# A minibinder against a putative HxlR-family transcriptional regulator

The starting design is a 77-residue minibinder that rests its third helix, and the loop leading into it, against a putative HxlR-family transcriptional regulator from Actinomycetes. All structures and effects here come from computation, and none has been confirmed by experiment.

Target sequence: MSKHPILARAAETDAFVGDCPTREILERLGSKWVSLIIVALADRPHYFGELLKRIEGVSKKMLVQSLRMLESYGLIGRVSVPAGAVVKVRYELTEQGQSLVEPLFAVYVWAQRNTDAMLSNQESYRRKDDGGNGDRVRVSAPR

Starting binder: MPLSDDEEEDYQFEALAEEAIELLLEELIDERRGRVSREEIARKRAEYREDLEDWSLEELEDNYQELVRRERARRRQ

Predicted structure:
Amino acid sequence: MSKHPILARAAETDAFVGDCPTREILERLGSKWVSLIIVALADRPHYFGELLKRIEGVSKKMLVQSLRMLESYGLIGRVSVPAGAVVKVRYELTEQGQSLVEPLFAVYVWAQRNTDAMLSNQESYRRKDDGGNGDRVRVSAPR
Amino acid sequence: MPLSDDEEEDYQFEALAEEAIELLLEELIDERRGRVSREEIARKRAEYREDLEDWSLEELEDNYQELVRRERARRRQ
């Protein structure tokens, strides 16, 4: 059994066409908060307030939007849980949502391994943009 | 400078939370047949406020509507 190249599979789904639904899904799943939500829910189900506290920097508005998007794709589910006189909403991964954990983790690990290099390259790029053009010096070193 | 959509939502949340807390307290007092000390009411108010702090507006709205429905049912009895 041979491995199929990622490029061959992408051509089969036409992922490089701008109107491709797969392309739109990839863009949505790449949003800032999605990976953090998926990782948190892979650990255990969470109430909304728990996600809000665990994911530093997310606003209620952005968390609601991200959870609605994930729910609309069938990646998470909502459960209404009685809690005394009130009802709270608990989120959990669906089976499809669980299948996203490993691919996202692989990307996260790659990013962690390459963060220092990418930030160094970005710093060098900004120095060329900010000042190198005006002084005629053709060689710059990372700071 | 006009309020942003986020700031307007925060004001809406706070106003609705106060109404929901009052309904929760009224329900507690009714359930206890008025046998609730001022100290327990104050403690429960603080507890409810802390619990609601991290809710979404949707969660608060849904619970508020149910609390109103329950209050109306109590008045009919």

The binder's helix 3 meets a target strand running from Val86 to Val89, along with Ala85 just before it. The binder's loop, Asp54 to Ser56, touches that strand and the target's helical residues Phe48, Gly49, Lys53 and Lys60. From helix 1, the binder's Leu24 leans on target Val86, while its Asp6 pairs with target Lys61. Each candidate edits the working design, meaning the best binder so far.

## The loop and its supporting helices

Does D54E+Q77R reduce the binder's predicted affinity? Yes, it does. The binder's Asp54 packs against target Gly49 and Lys53 and forms a salt bridge with that lysine. Glutamate, one carbon longer, keeps the lysine contacts and meets Gly49 through a backbone hydrogen bond. Position 77, at the binder's tail, makes no lasting contact either way. These contacts do not explain the loss, and we keep the starting design.

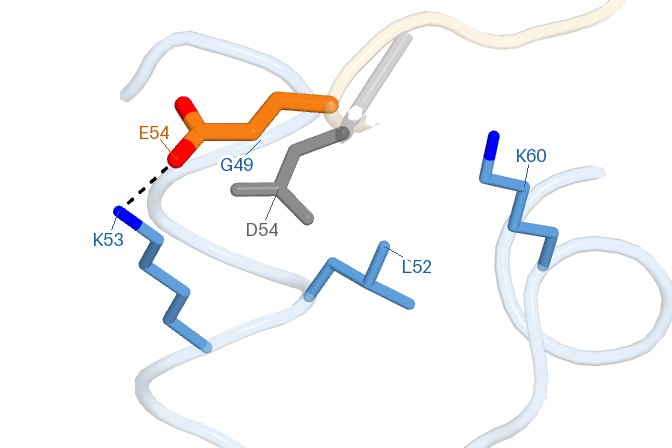
D54E near target Gly49, Leu52, Lys53 and Lys60, with the old side chain gray, the new one orange and target residues blue. These views use one predicted model apiece and draw its polar contacts as dashes; only those that persist from model to model count as bonds in the text.

Does L24M+E58Y+E59D improve recognition of the target? No, predicted recognition is far worse, and the binder has no reliable placement. Besides replacing its leucine against target Val86, the binder loses the charge with which Glu58 pairs with target Arg68. Its Glu59 packs against target Val89 and hydrogen-bonds to that residue's backbone, which a shorter aspartate may struggle to reach.

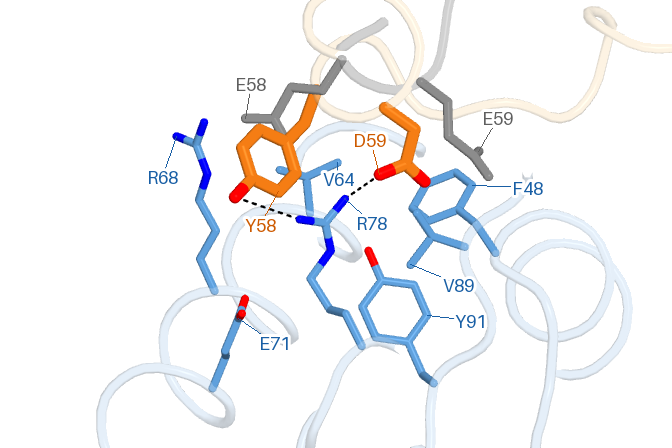
E59D and E58Y with target Phe48, Val64, Arg68, Arg78 and Val89.

What is the verdict on W55D+E59S: tighter, looser or the same? Much looser, by prediction, with no dependable pose. The binder's Trp55 offers a broad nonpolar face to target Val86, which a small, charged aspartate cannot match. Serine at 59 is probably too short to span the distance to target Val89. Either edit could be responsible.

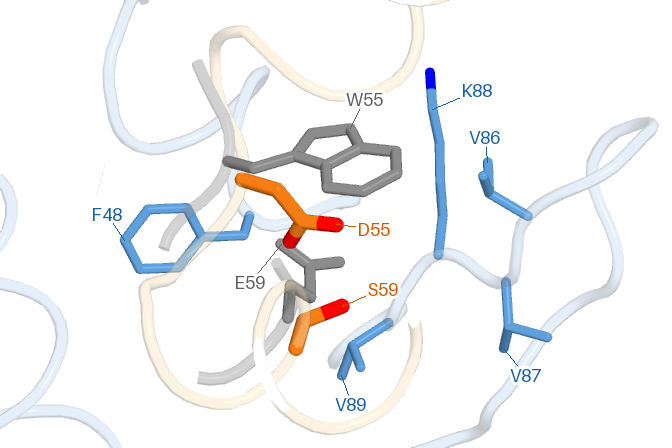
W55D and E59S with target Phe48 and the stretch from Val86 to Val89.

## Helix 1 and its partners in the binder

Is E9L+E27D+N63L expected to enhance or reduce affinity? It is expected to reduce it sharply, leaving the pose uncertain. The binder's Glu9 and Glu27 only graze target Lys61 and Ala85. Its Asn63 does more, packing against target Val86 and hydrogen-bonding to the backbone of Val87. Leucine is similar in size but has no polar group for that bond, making it a plausible suspect.

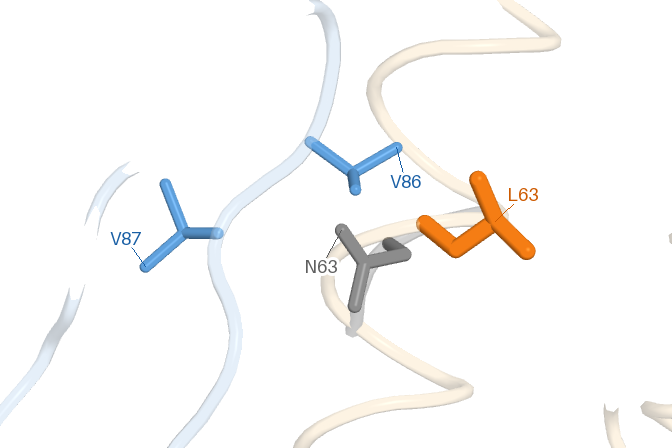
N63L beside target Val86 and Val87.

What is F13E+L24V+W55Y likely to do to binding? It is predicted to diminish it greatly, and no convincing complex emerges. The binder's Phe13 merely brushes target Lys60, but Leu24 and Trp55 both cover target Val86. Shrinking the two together may leave that nonpolar side chain poorly enclosed.

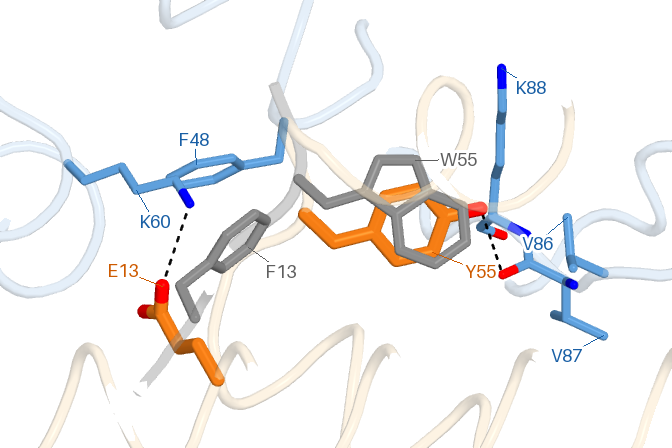
W55Y and F13E with target Phe48, Lys60, Val86, Val87 and Lys88.

Would D6E+E9F+L24A give the target a stronger partner? No, a far weaker one is predicted, without a trustworthy pose. Glutamate keeps the charge that the binder's Asp6 offers target Lys61, though with a different reach, and phenylalanine removes a neighboring acid. Alanine at 24 gives up most of the side chain that touches target Val86. We cannot separate these effects.

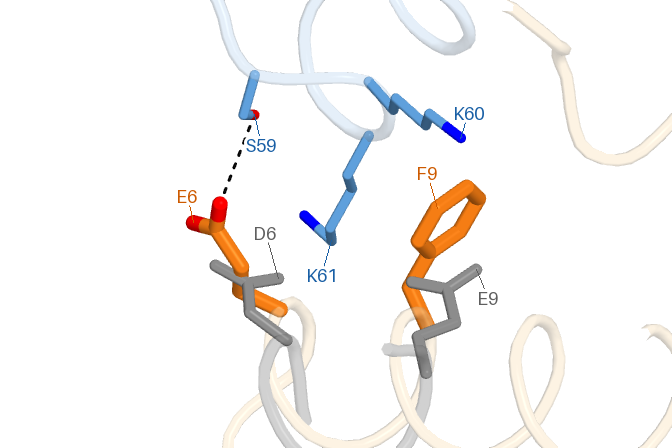
E9F and D6E near target Ser59, Lys60 and Lys61.

Does D10E+Y11R+L28Y reduce predicted affinity? No, it raises it. None of these helix 1 positions holds a steady contact with the target before or after, so the interface offers no direct explanation. An effect on the binder's own fold is possible. All three edits enter the working design.

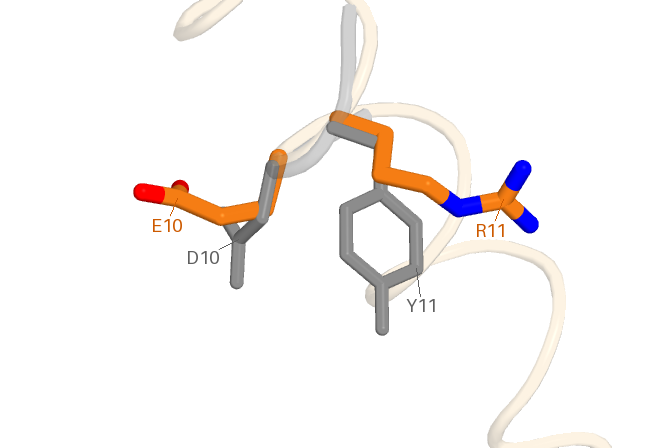
D10E and Y11R, with no target residue close enough to be drawn.

Does F13Y+E27F+R70K improve recognition? No, modelled recognition falls steeply, and the binder's position becomes unclear. The first two edits alter fleeting contacts with target Lys60 and Ala85. The binder's Arg70 donates a hydrogen bond to the backbone of that alanine. Lysine keeps the charge but is shorter and has fewer donors, so it may not reproduce the bond.

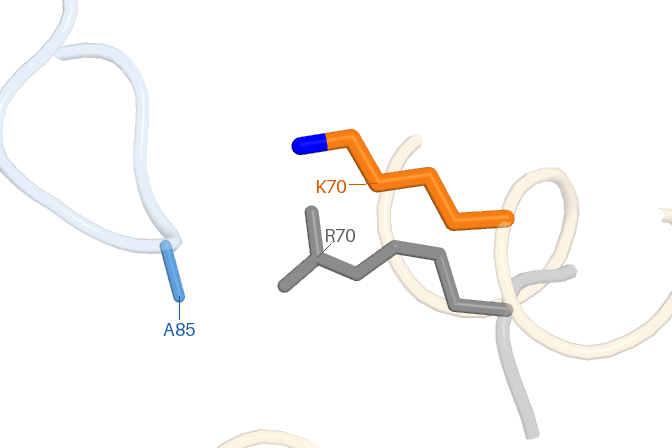
R70K beside target Ala85.

## Helix 3 along the target strand

Does L24F+E59H+R70L bind more tightly, more loosely or the same? Far more loosely in the prediction, which settles on no firm pose. The binder's Leu24 becomes a rigid ring beside target Val86. Histidine changes the shape and charge presented to target Val89, and leucine at 70 cannot offer a side-chain hydrogen bond to target Ala85. Both ends of the strand contact are altered at once.

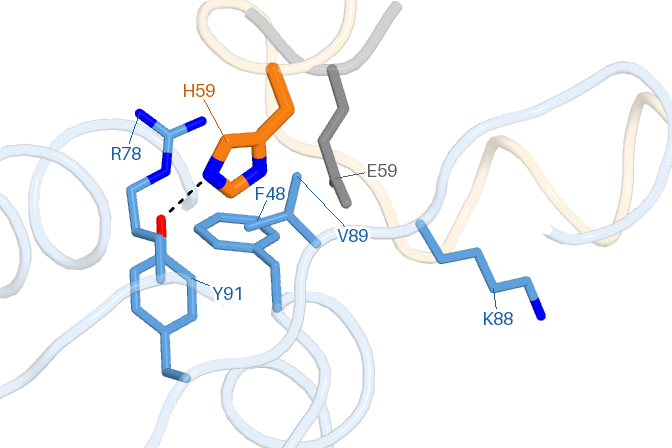
E59H with target Phe48, Arg78, Lys88, Val89 and Tyr91.

Should we expect L24F+E59M+L67F to enhance or reduce affinity? We should expect a large reduction, again with no credible placement. Methionine has roughly the reach of the binder's Glu59, but lacks its carboxylate for bonding to target Val89, suggesting that length is not enough. The two phenylalanines complicate that reading by adding bulk near target Val86 and Ala85, which the binder's Leu67 only skims.

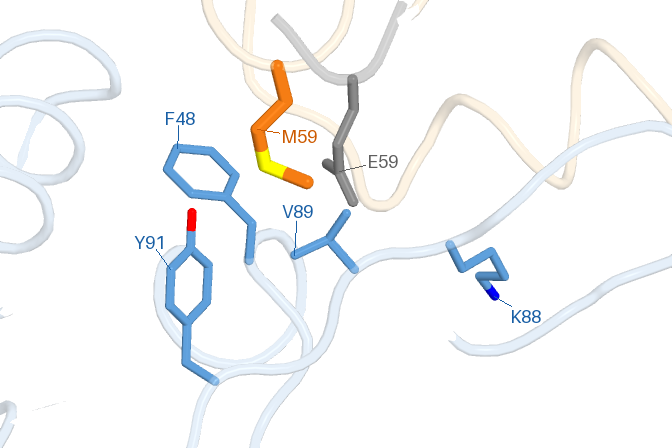
E59M with target Phe48, Lys88, Val89 and Tyr91.

What will E58K+E59A+L67G probably do to binding? It is predicted to weaken it severely, with the pose unresolved. Lysine puts a positive charge where the binder's Glu58 pairs with target Arg68. Alanine removes the group that bonds to target Val89, and glycine tends to destabilize a helix. Each is a reasonable cause.

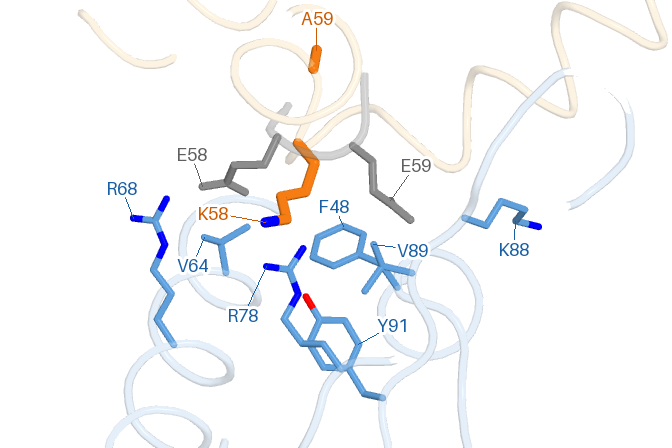
E59A and E58K, laid onto the earlier design's pose, with target Phe48, Val64, Arg68, Arg78 and Val89.

## Around the loop

Does K44A+E53S+W55D offer the target a stronger partner? No, the predicted partner is weaker. Binder position 44 stays out of contact, while 53 and 55 keep their backbone hydrogen bonds to target Lys60. The new Asp55 trades packing on target Val86 for a salt bridge with Lys88. Nearby, the binder's Asp51 gains a backbone hydrogen bond to that same lysine, and its Asp54 shifts from target Leu52 to Gly49.

The added polar contacts apparently fail to repay the lost nonpolar one. Since a pose survives here with W55D, suspicion in the earlier W55D+E59S leans toward E59S, although the backgrounds differ.

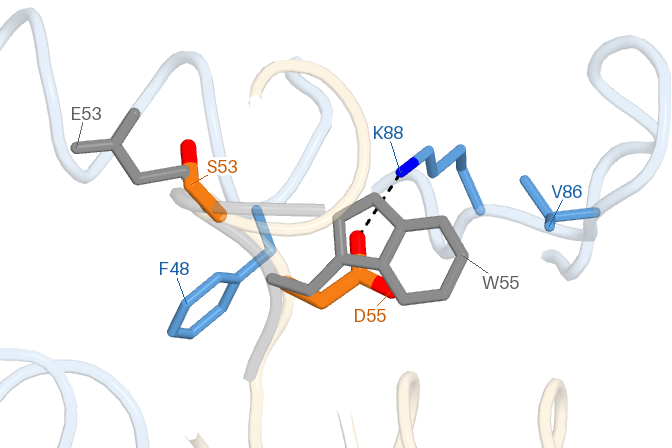
W55D and E53S with target Phe48, Val86 and Lys88.

Does W55M+D62F reduce predicted affinity? No, it raises it greatly. The binder's Met55 preserves both the backbone bond to target Lys60 and the packing on Val86. At position 62, an aspartate without steady contacts gives way to a phenylalanine resting on target Val87. The binder's Leu24 also gains contact with target Ala85, while its Asp54 leaves target Leu52.

Fuller nonpolar coverage of the strand is a likely reason, though neither edit is tested alone. Both join the working design.

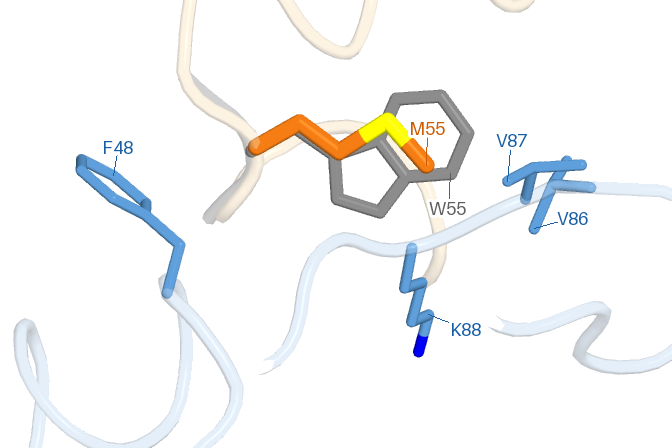
W55M with target Phe48, Val86, Val87 and Lys88.

Does S56L+E59Y improve recognition? No, computed recognition is much poorer, and no secure pose is found. The binder's small Ser56 sits against target Phe48, where leucine may be crowded. Tyrosine replaces the carboxylate bonded to target Val89 with a bulky, neutral ring, probably a poor geometric substitute.

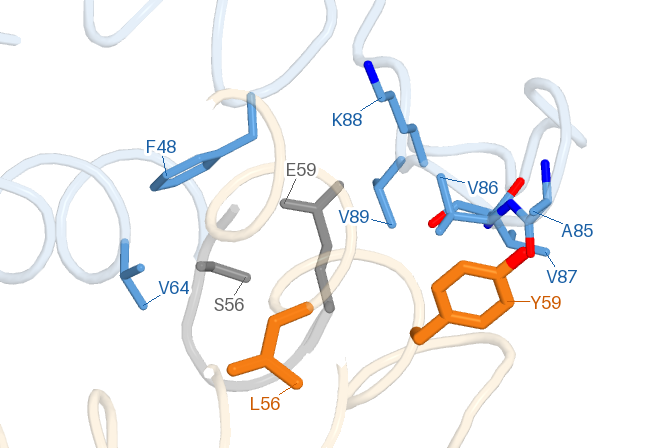
E59Y and S56L, laid onto the earlier design's pose, with target Phe48, Val64 and Ala85 through Val89.

What is the verdict on D54L+F62M: tighter, looser or the same? About the same, as modelled. The binder's Leu54 packs against target Lys53 in place of the salt bridge, and its Met62 still covers target Val87. This suggests that position 62 needs a sizeable nonpolar group, which need not be aromatic. The working design stays as it is.

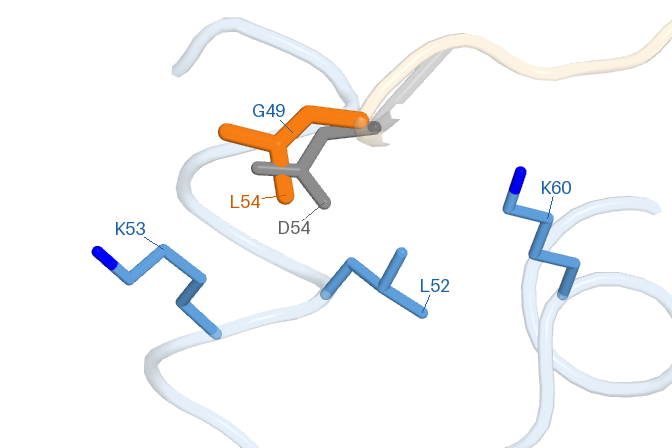
D54L near target Gly49, Leu52, Lys53 and Lys60.

Is D5E+D54S expected to enhance or reduce affinity? Neither, as the prediction hardly moves. Binder position 5 loses a faint contact with target Lys61. Ser54 gives up the salt bridge with target Lys53 and only brushes Phe48, Gly49 and Leu52. That bridge seems dispensable, since two candidates lose it without evident cost, while the Glu54 candidate keeps it and fares worse. These edits are not carried forward.

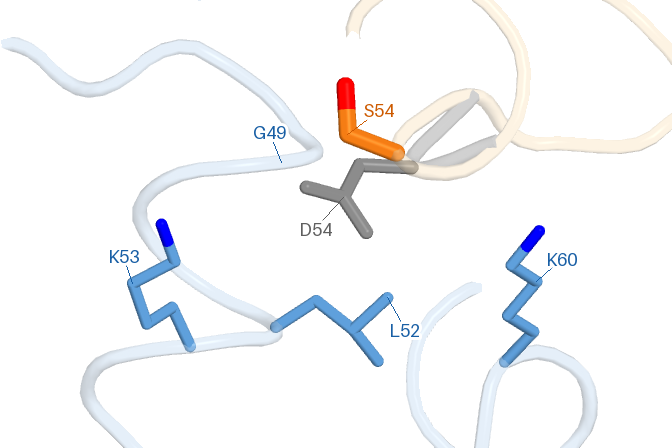
D54S near target Gly49, Leu52, Lys53 and Lys60.

## What the target asks of a binder

The best design carries D10E+Y11R+L28Y+W55M+D62F. It is predicted to bind far better than the start, with a confidently modelled interface.

Final binder: MPLSDDEEEERQFEALAEEAIELLLEEYIDERRGRVSREEIARKRAEYREDLEDMSLEELEFNYQELVRRERARRRQ

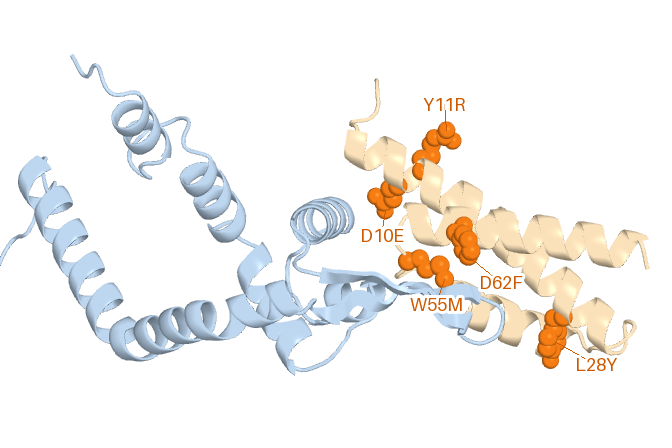
The final complex, with the target pale blue, the binder pale orange and side chains that differ from the start as orange spheres.

The predictions favor a binder that covers the target strand with nonpolar side chains: Leu24 on target Ala85 and Val86, Met55 on Val86, and phenylalanine or methionine at 62 on Val87. They also favor keeping the binder's Glu59, Asn63 and Arg70, which hydrogen-bond to the target backbone at Val89, Val87 and Ala85. Every candidate that replaces one of those three, or Leu24, loses its pose, though always in company with other edits.

Around this core, the favored binder keeps Asp6 opposite target Lys61, Glu58 opposite target Arg68 and Arg78, and a small Ser56 against target Phe48. Its backbone at 53 and 55 bonds to target Lys60, and position 54 appears tolerant. The predictions argue against trading nonpolar packing at 55 for charge, removing the acid at 58, or assuming that a similar-looking residue can take over a hydrogen bond to the target strand.